Binding a Paenibacillaceae cysteine hydrolase with a two-helix minibinder

The target is a cysteine hydrolase from Paenibacillaceae. Its binding site consists mostly of loops, which mix aromatic and other greasy side chains with acidic residues and exposed backbone. The binder has 66 residues.

Target sequence: MTTSANAALVIIDAQVAMFTYEGMKLHDEEAVLERLAGLANRARAAGTPVVFIQHTSHDGDEFQEGSDTWELHPALGVIGGDIVVRKPTCDAFHETDLHDILQERNVGNLVIAGMQTDFCVDTTSRRAFSLGYDTVLVRDAHSTFDRGQLTAAQIVAHHNSVLGSSFVRLLSADDIVF

Starting binder sequence: QISSLSAFMLEQMLQKAEQLEEILRRAEASGGSGSDSEAIAKARKKLEAIKKHAQKLLKRYEERQQ

The predicted pose of the binder on its target:
Amino acid sequence: MTTSANAALVIIDAQVAMFTYEGMKLHDEEAVLERLAGLANRARAAGTPVVFIQHTSHDGDEFQEGSDTWELHPALGVIGGDIVVRKPTCDAFHETDLHDILQERNVGNLVIAGMQTDFCVDTTSRRAFSLGYDTVLVRDAHSTFDRGQLTAAQIVAHHNSVLGSSFVRLLSADDIVF
Amino acid sequence: QISSLSAFMLEQMLQKAEQLEEILRRAEASGGSGSDSEAIAKARKKLEAIKKHAQKLLKRYEERQQ
Repeated sequence: MTTSANAALVIIDAQVAMFTYEGMKLHDEEAVLERLAGLANRARAAGTPVVFIQHTSHDGDEFQEGSDTWELHPALGVIGGDIVVRKPTCDAFHETDLHDILQERNVGNLVIAGMQTDFCVDTTSRRAFSLGYDTVLVRDAHSTFDRGQLTAAQIVAHHNSVLGSSFVRLLSADDIVF
Repeated sequence: QISSLSAFMLEQMLQKAEQLEEILRRAEASGGSGSDSEAIAKARKKLEAIKKHAQKLLKRYEERQQ
């Protein structure tokens, strides 16, 4: 048991691509983006590390390194003091320096937000738990798209329920204190 | 070495297209004519936009397969 662990904000895959798929919008898209930007600003003001996870491919898709759609969303206001970690898979820890970066800063507490609820957010939250992090999922600052018979709103609520029962603590963006 | 996130998004777009196709199919079958033609035209336009974007993503995927 440690009594000295620091926190970090981890915003997953808040990239232009997520906002540009024709005919598809993230659930509560504008409000979620606003909450992500607000979380980042509050973390910076408190001296809490802000880590942006940037899904990156070299295969010519919409996450191709260097493409317009691969860029972190401009509303996030990324600055030079922020940390950017590029990932090739849905697990932000897999084949990345994320764990080393967090350990170097004595981080044991994560605040997770971003996209997609049922993909990269789900995977990374579970992996963070298995690696021993005390994890908060910001219940109203992650989102996804409709899938099959499930609406995106249903998916968000479902994942909050499942992840909150065994893997993370749930807090709203307004209740996060950095 | 294929990005699972891009494949995931393509699957989501194809699912949306299926939903719109079913809506369009039912509207065409029940209408028998163009009596609800504005709603059908709007749905068809949205479906074509989704298909075009999904085809663009699929083409990129297939190019990686040689």

At the outset, the binder's first helix lays Leu5, Phe8 and Met9 against a patch that includes target Met18, Tyr21, Phe63, Phe119 and Phe145. Its second helix runs past the target loops around Gly23 and Gly60. All structures and binding effects here are computed, not measured, and may be mistaken. Each design adds mutations to the template, meaning the best design so far, and is compared with it.

1. Predicted binding after F8Y/M9V is weaker. In the template, binder Phe8 rests on target Gln116, Phe119 and Arg147, and binder Met9 on target Tyr21 and Phe145. The variant has no reliable pose, so its contacts are unknown. An added hydroxyl or a shorter side chain might disturb this patch, but the two cannot be separated.

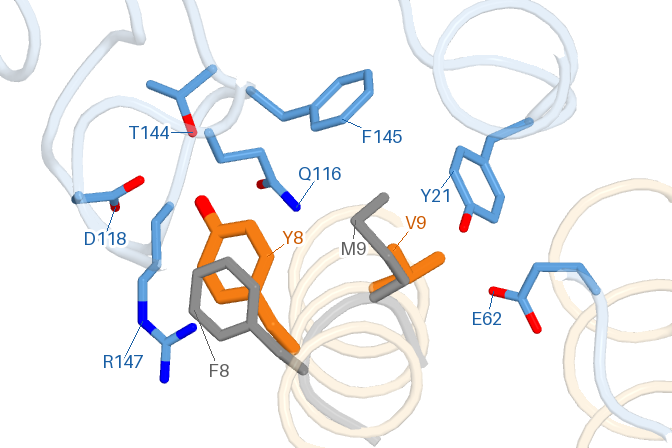
F8Y/M9V laid onto the earlier pose near target Tyr21, Gln116 and Phe145, with old side chains gray, new ones orange and target residues blue. Only one of the repeated predictions is pictured each time, with dashes for its possible hydrogen bonds; a bond that most other predictions lack is treated as absent in the text.

2. After M13T/H53M, the binder is predicted to hold the target more loosely than the template does. Binder Met13 originally touches target Met24, while binder His53 lies against target Tyr21 and Glu22 and hydrogen bonds to the latter's backbone. No dependable pose emerges. Threonine has less reach and methionine cannot donate that bond, so either could be responsible.

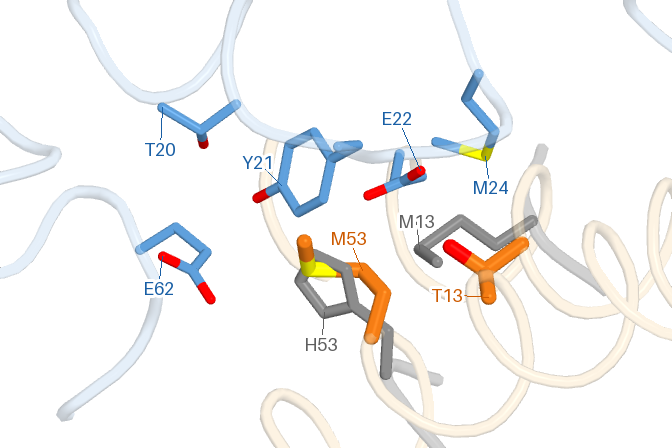
M13T/H53M with target Tyr21, Glu22 and Met24.

3. The K46R variant is predicted to bind far better and becomes the template. Lys46, on the binder's second helix, has no lasting contact with the target. Arginine settles against target Gly23 and hydrogen bonds to its backbone, and binder Ser3 gains contacts with target His55 and Asp61. Glycine leaves its backbone accessible, which probably lets arginine anchor this helix.

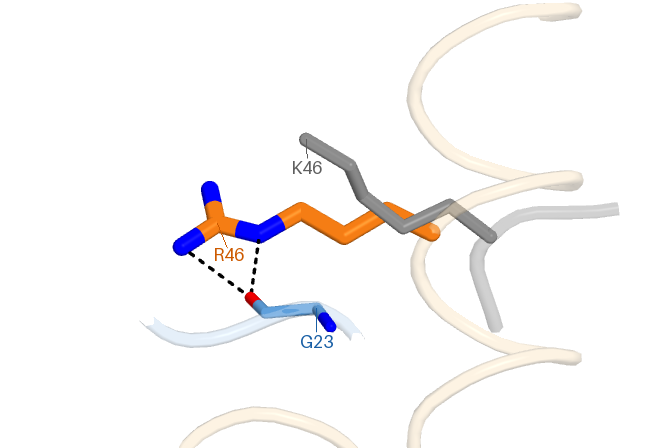
K46R with target Gly23.

4. The L5F/Q15H pair hurts predicted binding. At binder position 5, phenylalanine keeps leucine's contacts with target Met18 and Phe63 but trades His55 and Cys120 for Gln116. Binder His15 still touches target Gly148 but lacks glutamine's backbone hydrogen bond. Binder Ser3 also lets go of target His55 and Asp61, suggesting that the bulkier ring may shift the start of the helix.

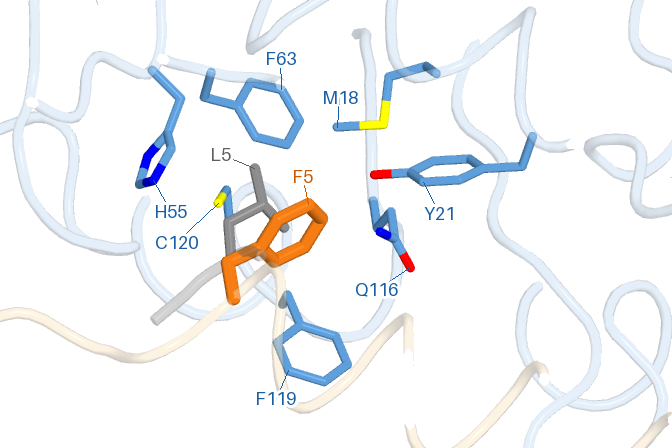
L5F with target Met18, His55, Phe63, Gln116 and Cys120.

5. Computed binding after K16M/Q19Y is stronger, and both mutations are carried forward. Binder position 16 gives up a salt bridge with target Asp146 to lie against Met24 and Gly148. Position 19 exchanges a hydrogen bond to the target Gly148 backbone for tyrosine packing over Gly148 and Gln149. Binder Arg46 now pairs with target Asp146, and binder Gln15 switches to target Arg147. The pair plausibly buries more surface while keeping the acid partnered.

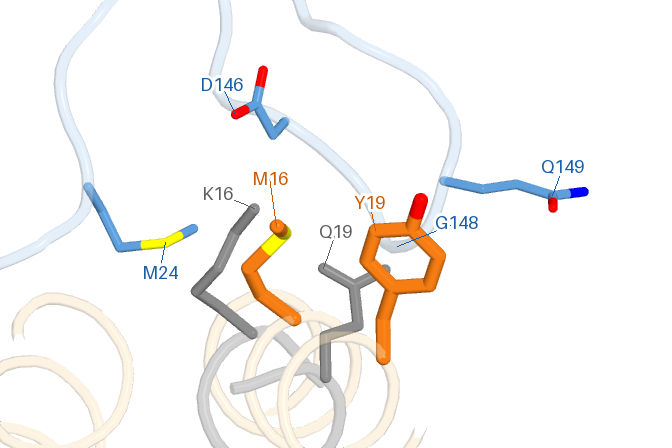
K16M/Q19Y with target Met24, Asp146, Gly148 and Gln149.

6. After K52R/L57S, the modelled grip is about as tight as the template's, so the template stays. Binder position 52, previously without a steady partner, forms a salt bridge with target Glu22, as does binder Lys56. Serine at 57 loses leucine's contact with target Tyr21. These changes may cancel, or each may matter little.

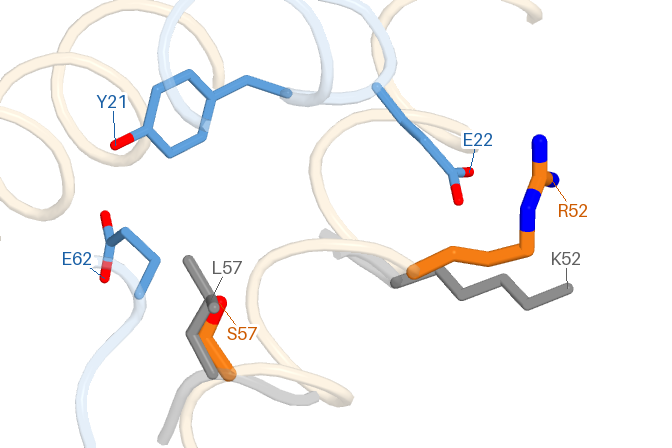
K52R/L57S with target Tyr21, Glu22 and Glu62.

7. The M9I/M13L variant is predicted to bind far worse and is dropped. Binder Ile9 keeps target Tyr21 and gains Phe63, but loses methionine's contacts with Met24 and Phe145. Binder Leu13 still meets target Met24. Nearby, binder Leu5 leaves target Phe119, and binder Phe8 leaves Gln116 and Arg147. Two branched replacements for flexible methionines may reseat the helix, though neither can be blamed individually.

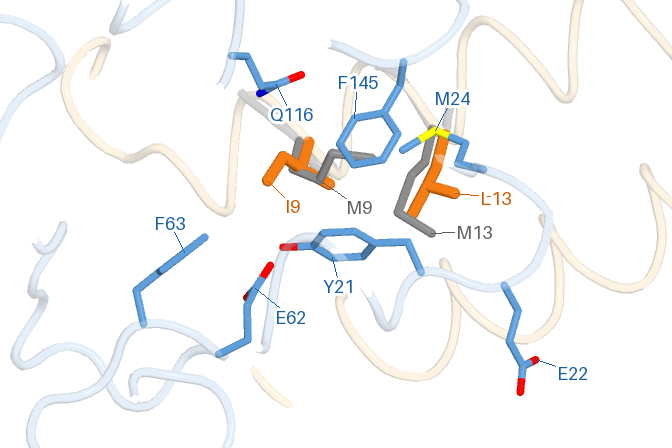
M9I/M13L with target Tyr21, Met24, Phe63 and Phe145.

8. The F8I/R46Q pair neither helps nor hurts predicted binding. Of the phenylalanine's target partners, Gln116, Asp118, Phe119 and Arg147, binder Ile8 retains only Phe119. Binder Gln46 loses the salt bridge to target Asp146 but preserves the packing and backbone hydrogen bond at Gly23. The surviving contacts may be the ones that count.

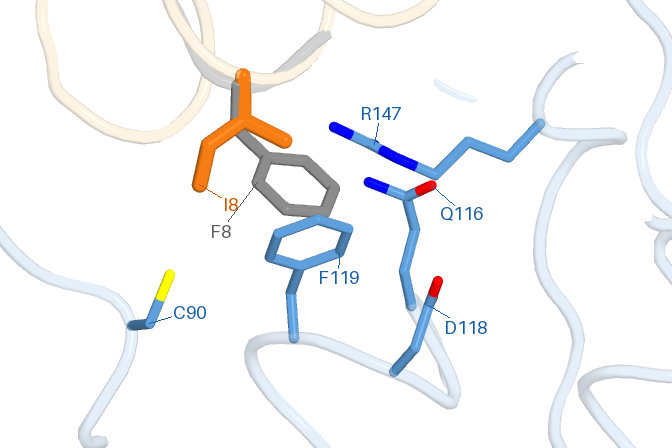
F8I with target Gln116, Asp118, Phe119 and Arg147.

9. Expected binding after I50V is about the same, and isoleucine stays. Both side chains, on the binder's second helix, rest on target Gly23 and Met24. Valine is one methyl group smaller, and that group apparently adds little here.

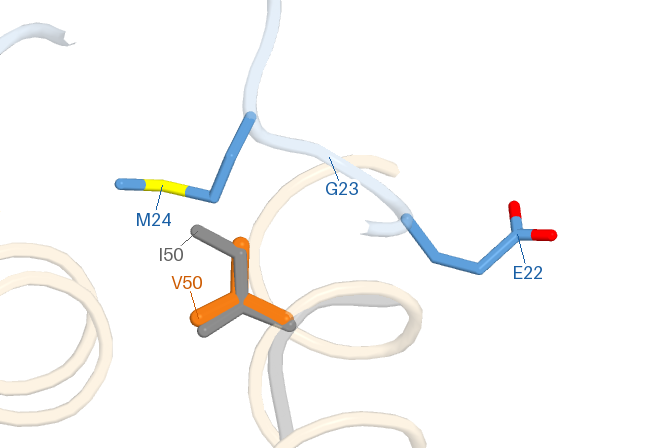
I50V with target Gly23 and Met24.

10. After F8Y/M16F, the binder is expected to hold on more loosely than the template. Binder Tyr8 still lies on target Phe119 and Arg147 and adds hydrogen bonds to Asp118 and Arg147. Binder Phe16 abandons target Met24 and Gly148 for Asp146, a poor partner for a greasy ring. Lost packing may outweigh the new bonds, although tyrosine at 8 has now appeared in two losing pairs.

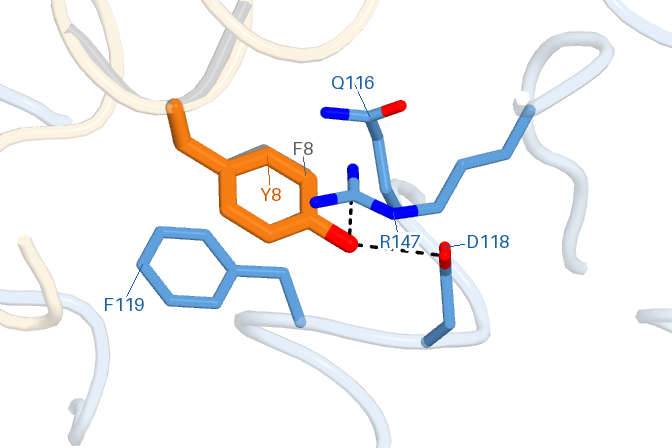
F8Y with target Asp118, Phe119 and Arg147.

11. The F8I variant brings no real predicted gain or loss. Binder Ile8 again touches only target Phe119, while binder Gln12 moves from target Phe145 to a hydrogen bond with Gln116. Made alone, this mutation suggests that position 8 can manage without an aromatic ring if it supplies hydrophobic packing.

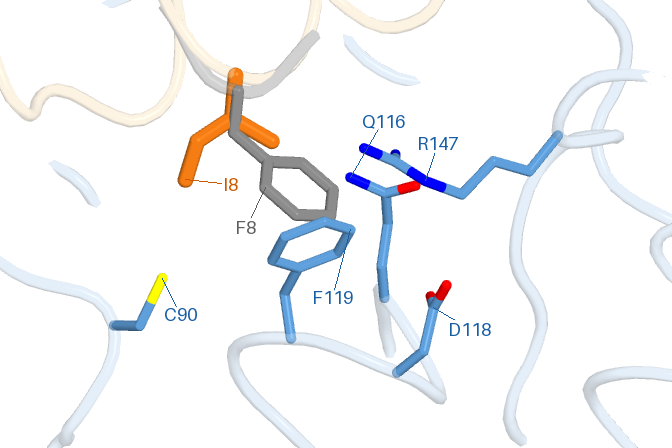
F8I with target Gln116, Asp118, Phe119 and Arg147.

12. The Q12M/I50Y pair badly hurts predicted binding. In the template, binder Gln12 hydrogen bonds to the backbone of target Phe145 and Asp146, and binder Ile50 fits against target Gly23 and Met24. The variant cannot be placed with confidence. Methionine cannot replace those bonds, and tyrosine may crowd a spot where valine suffices.

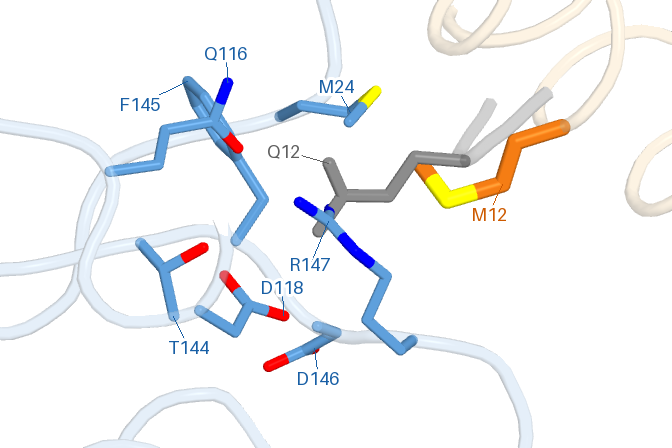
Q12M with target Phe145, Asp146 and Arg147.

13. Modelled binding after L57Y/R60K is essentially unchanged. Binder position 57 moves from target Tyr21 to Asp61 and Glu62. At binder position 60, arginine's hydrogen bonds to the backbone of target Gly60 and Asp61 give way to one from lysine to that of Asp59. This acidic loop seems to accept several arrangements, and the template is kept.

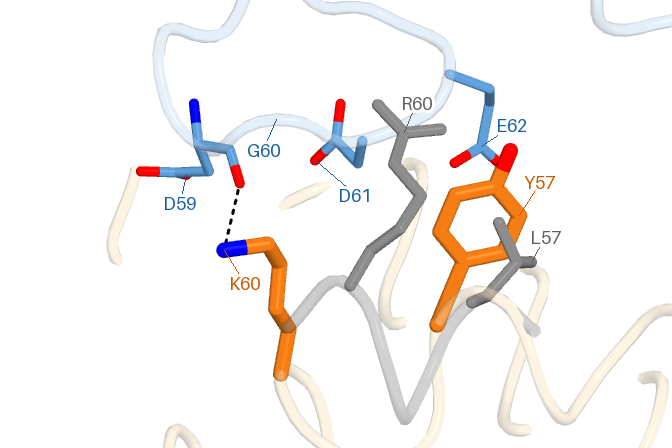
L57Y/R60K with target Asp59, Gly60, Asp61 and Glu62, the old binder laid onto the new pose.

14. After S6M, the binder's predicted hold is far looser than the template's. Ser6, early in the binder's first helix, nestles against target Asp61 and hydrogen bonds to Glu62. With methionine there is no trustworthy pose. This single mutation removes a hydroxyl and adds greasy bulk beside two acids, so the position probably needs to be small, polar or both.

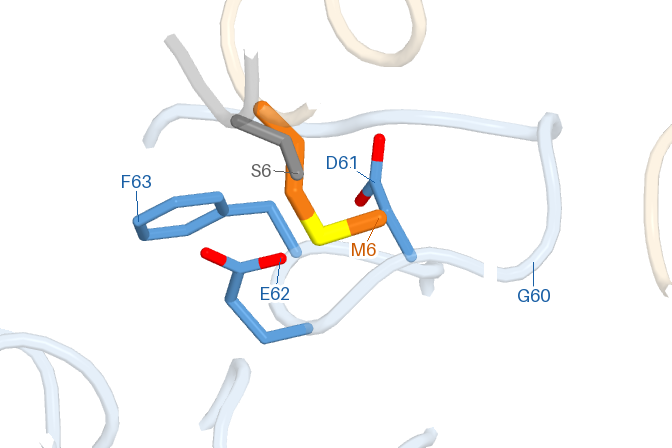
S6M laid onto the earlier pose beside target Asp61, Glu62 and Phe63.

15. The F8I/L57G variant is computed to bind worse and is set aside. Binder Ile8 keeps only target Phe119, and binder Gly57 loses leucine's contact with target Tyr21. Since F8I alone is neutral, suspicion falls on glycine. Serine loses the same contact in design 6 without a net penalty, so glycine's tendency to loosen helices is a plausible cause.

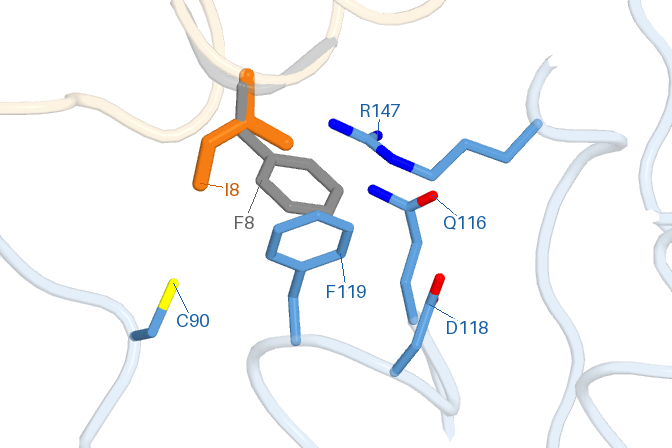
F8I with target Gln116, Asp118, Phe119 and Arg147.

16. The F8Q/M9E pair sharply lowers predicted binding. The original binder residues cover target Phe119, Tyr21, Met24 and Phe145, among others, and the variant yields no convincing pose. Burying an amide and a carboxylate against this largely greasy surface would probably cost more in lost hydration than it returns.

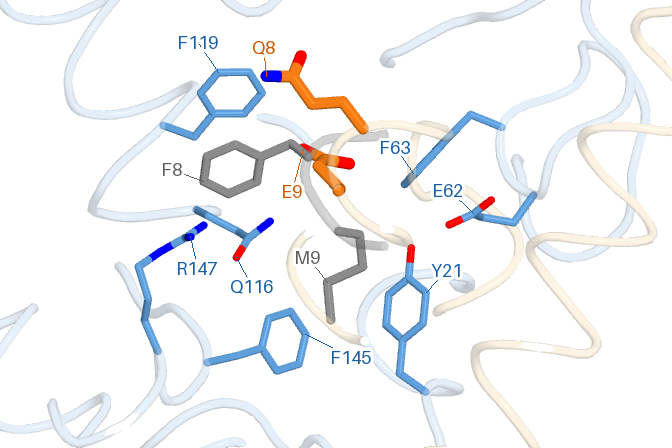
F8Q/M9E laid onto the earlier pose near target Tyr21, Phe119 and Phe145.

17. Predicted binding after R46Q is about the same, so arginine remains. Binder Gln46 forfeits the salt bridge with target Asp146 yet still touches Gly23 and hydrogen bonds to its backbone. Lysine has the charge but no steady Gly23 contact, so the benefit in design 3 most likely comes from engaging that glycine.

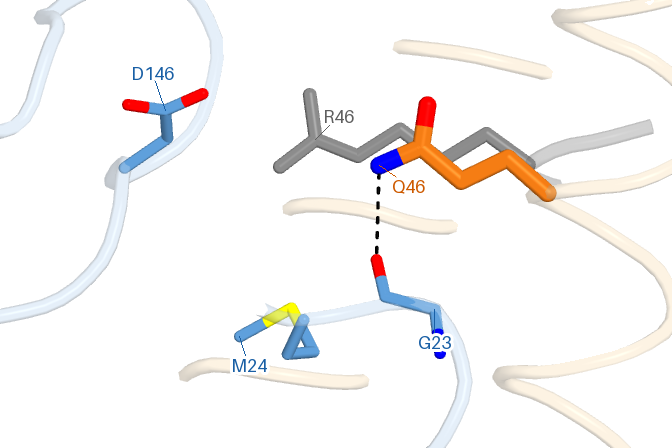
R46Q with target Gly23, Met24 and Asp146.

18. After M9I/R64A, the binder is predicted to hold on more tightly than the template, and both mutations are kept. Binder Ile9 leaves target Met24, retains Tyr21 and Phe145, and adds Met18 and Phe63. Binder position 64 shifts from target Asp59 to Gly60, while binder Gln65 hydrogen bonds to the Asp59 backbone. Fuller packing at position 9 may help, but neither mutation is tested alone. The contrast with design 7 hints that Met13 matters.

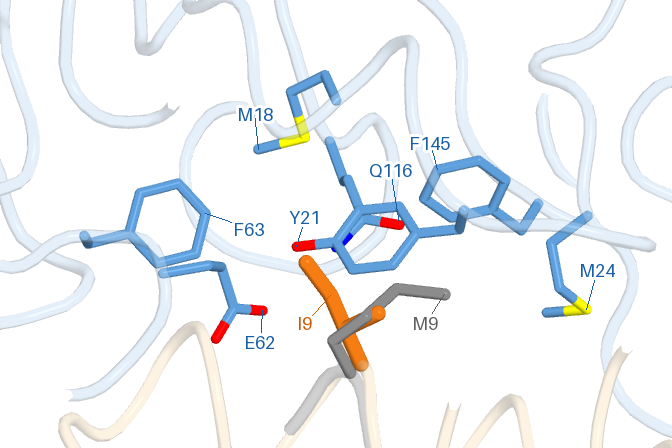
M9I with target Met18, Tyr21, Phe63 and Phe145.

The best design overall is design 18, carrying M9I/K16M/Q19Y/K46R/R64A. It has a confidently modelled interface and is predicted to bind far better than the starting binder.

Final binder sequence: QISSLSAFILEQMLQMAEYLEEILRRAEASGGSGSDSEAIAKARKRLEAIKKHAQKLLKRYEEAQQ

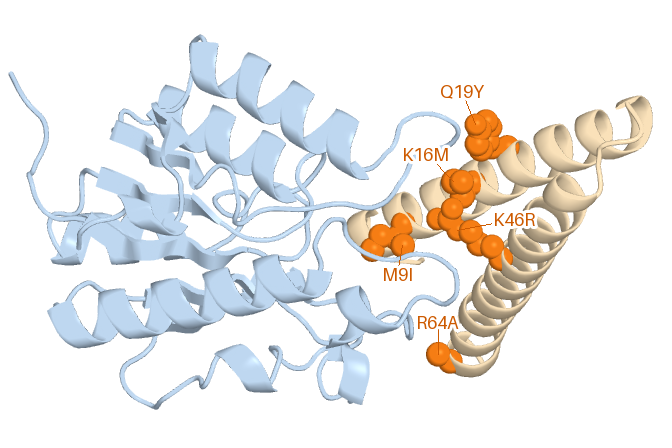
The final complex, with the target pale blue, the binder pale orange and side chains that differ from the start as orange spheres.

Against this target, the predictions favor a hydrophobic face on the binder's first helix: Leu5 and Ile9 against target Met18 and Phe63, phenylalanine or isoleucine at 8 against target Phe119, and Met13 and Met16 against target Met24. Binder Tyr19 extends this face over target Gly148 and Gln149. The favored polar contacts join binder Ser6 to target Glu62, and binder Gln12 to target Gln116 or the Phe145 loop.

On the second helix, the predictions favor arginine or glutamine at 46 to bond with the target Gly23 backbone, isoleucine or valine at 50, and keeping His53 beside target Glu22. Binder positions 52, 57 and 60 appear more forgiving, and salt bridges show no clear benefit of their own.

The clearest thing to avoid is greasy bulk at binder position 6. Evidence from paired mutations also argues against polar replacements at 8 and 9, large rings at 5, 16 and 50, replacing Gln12 or Met13, and glycine at 57.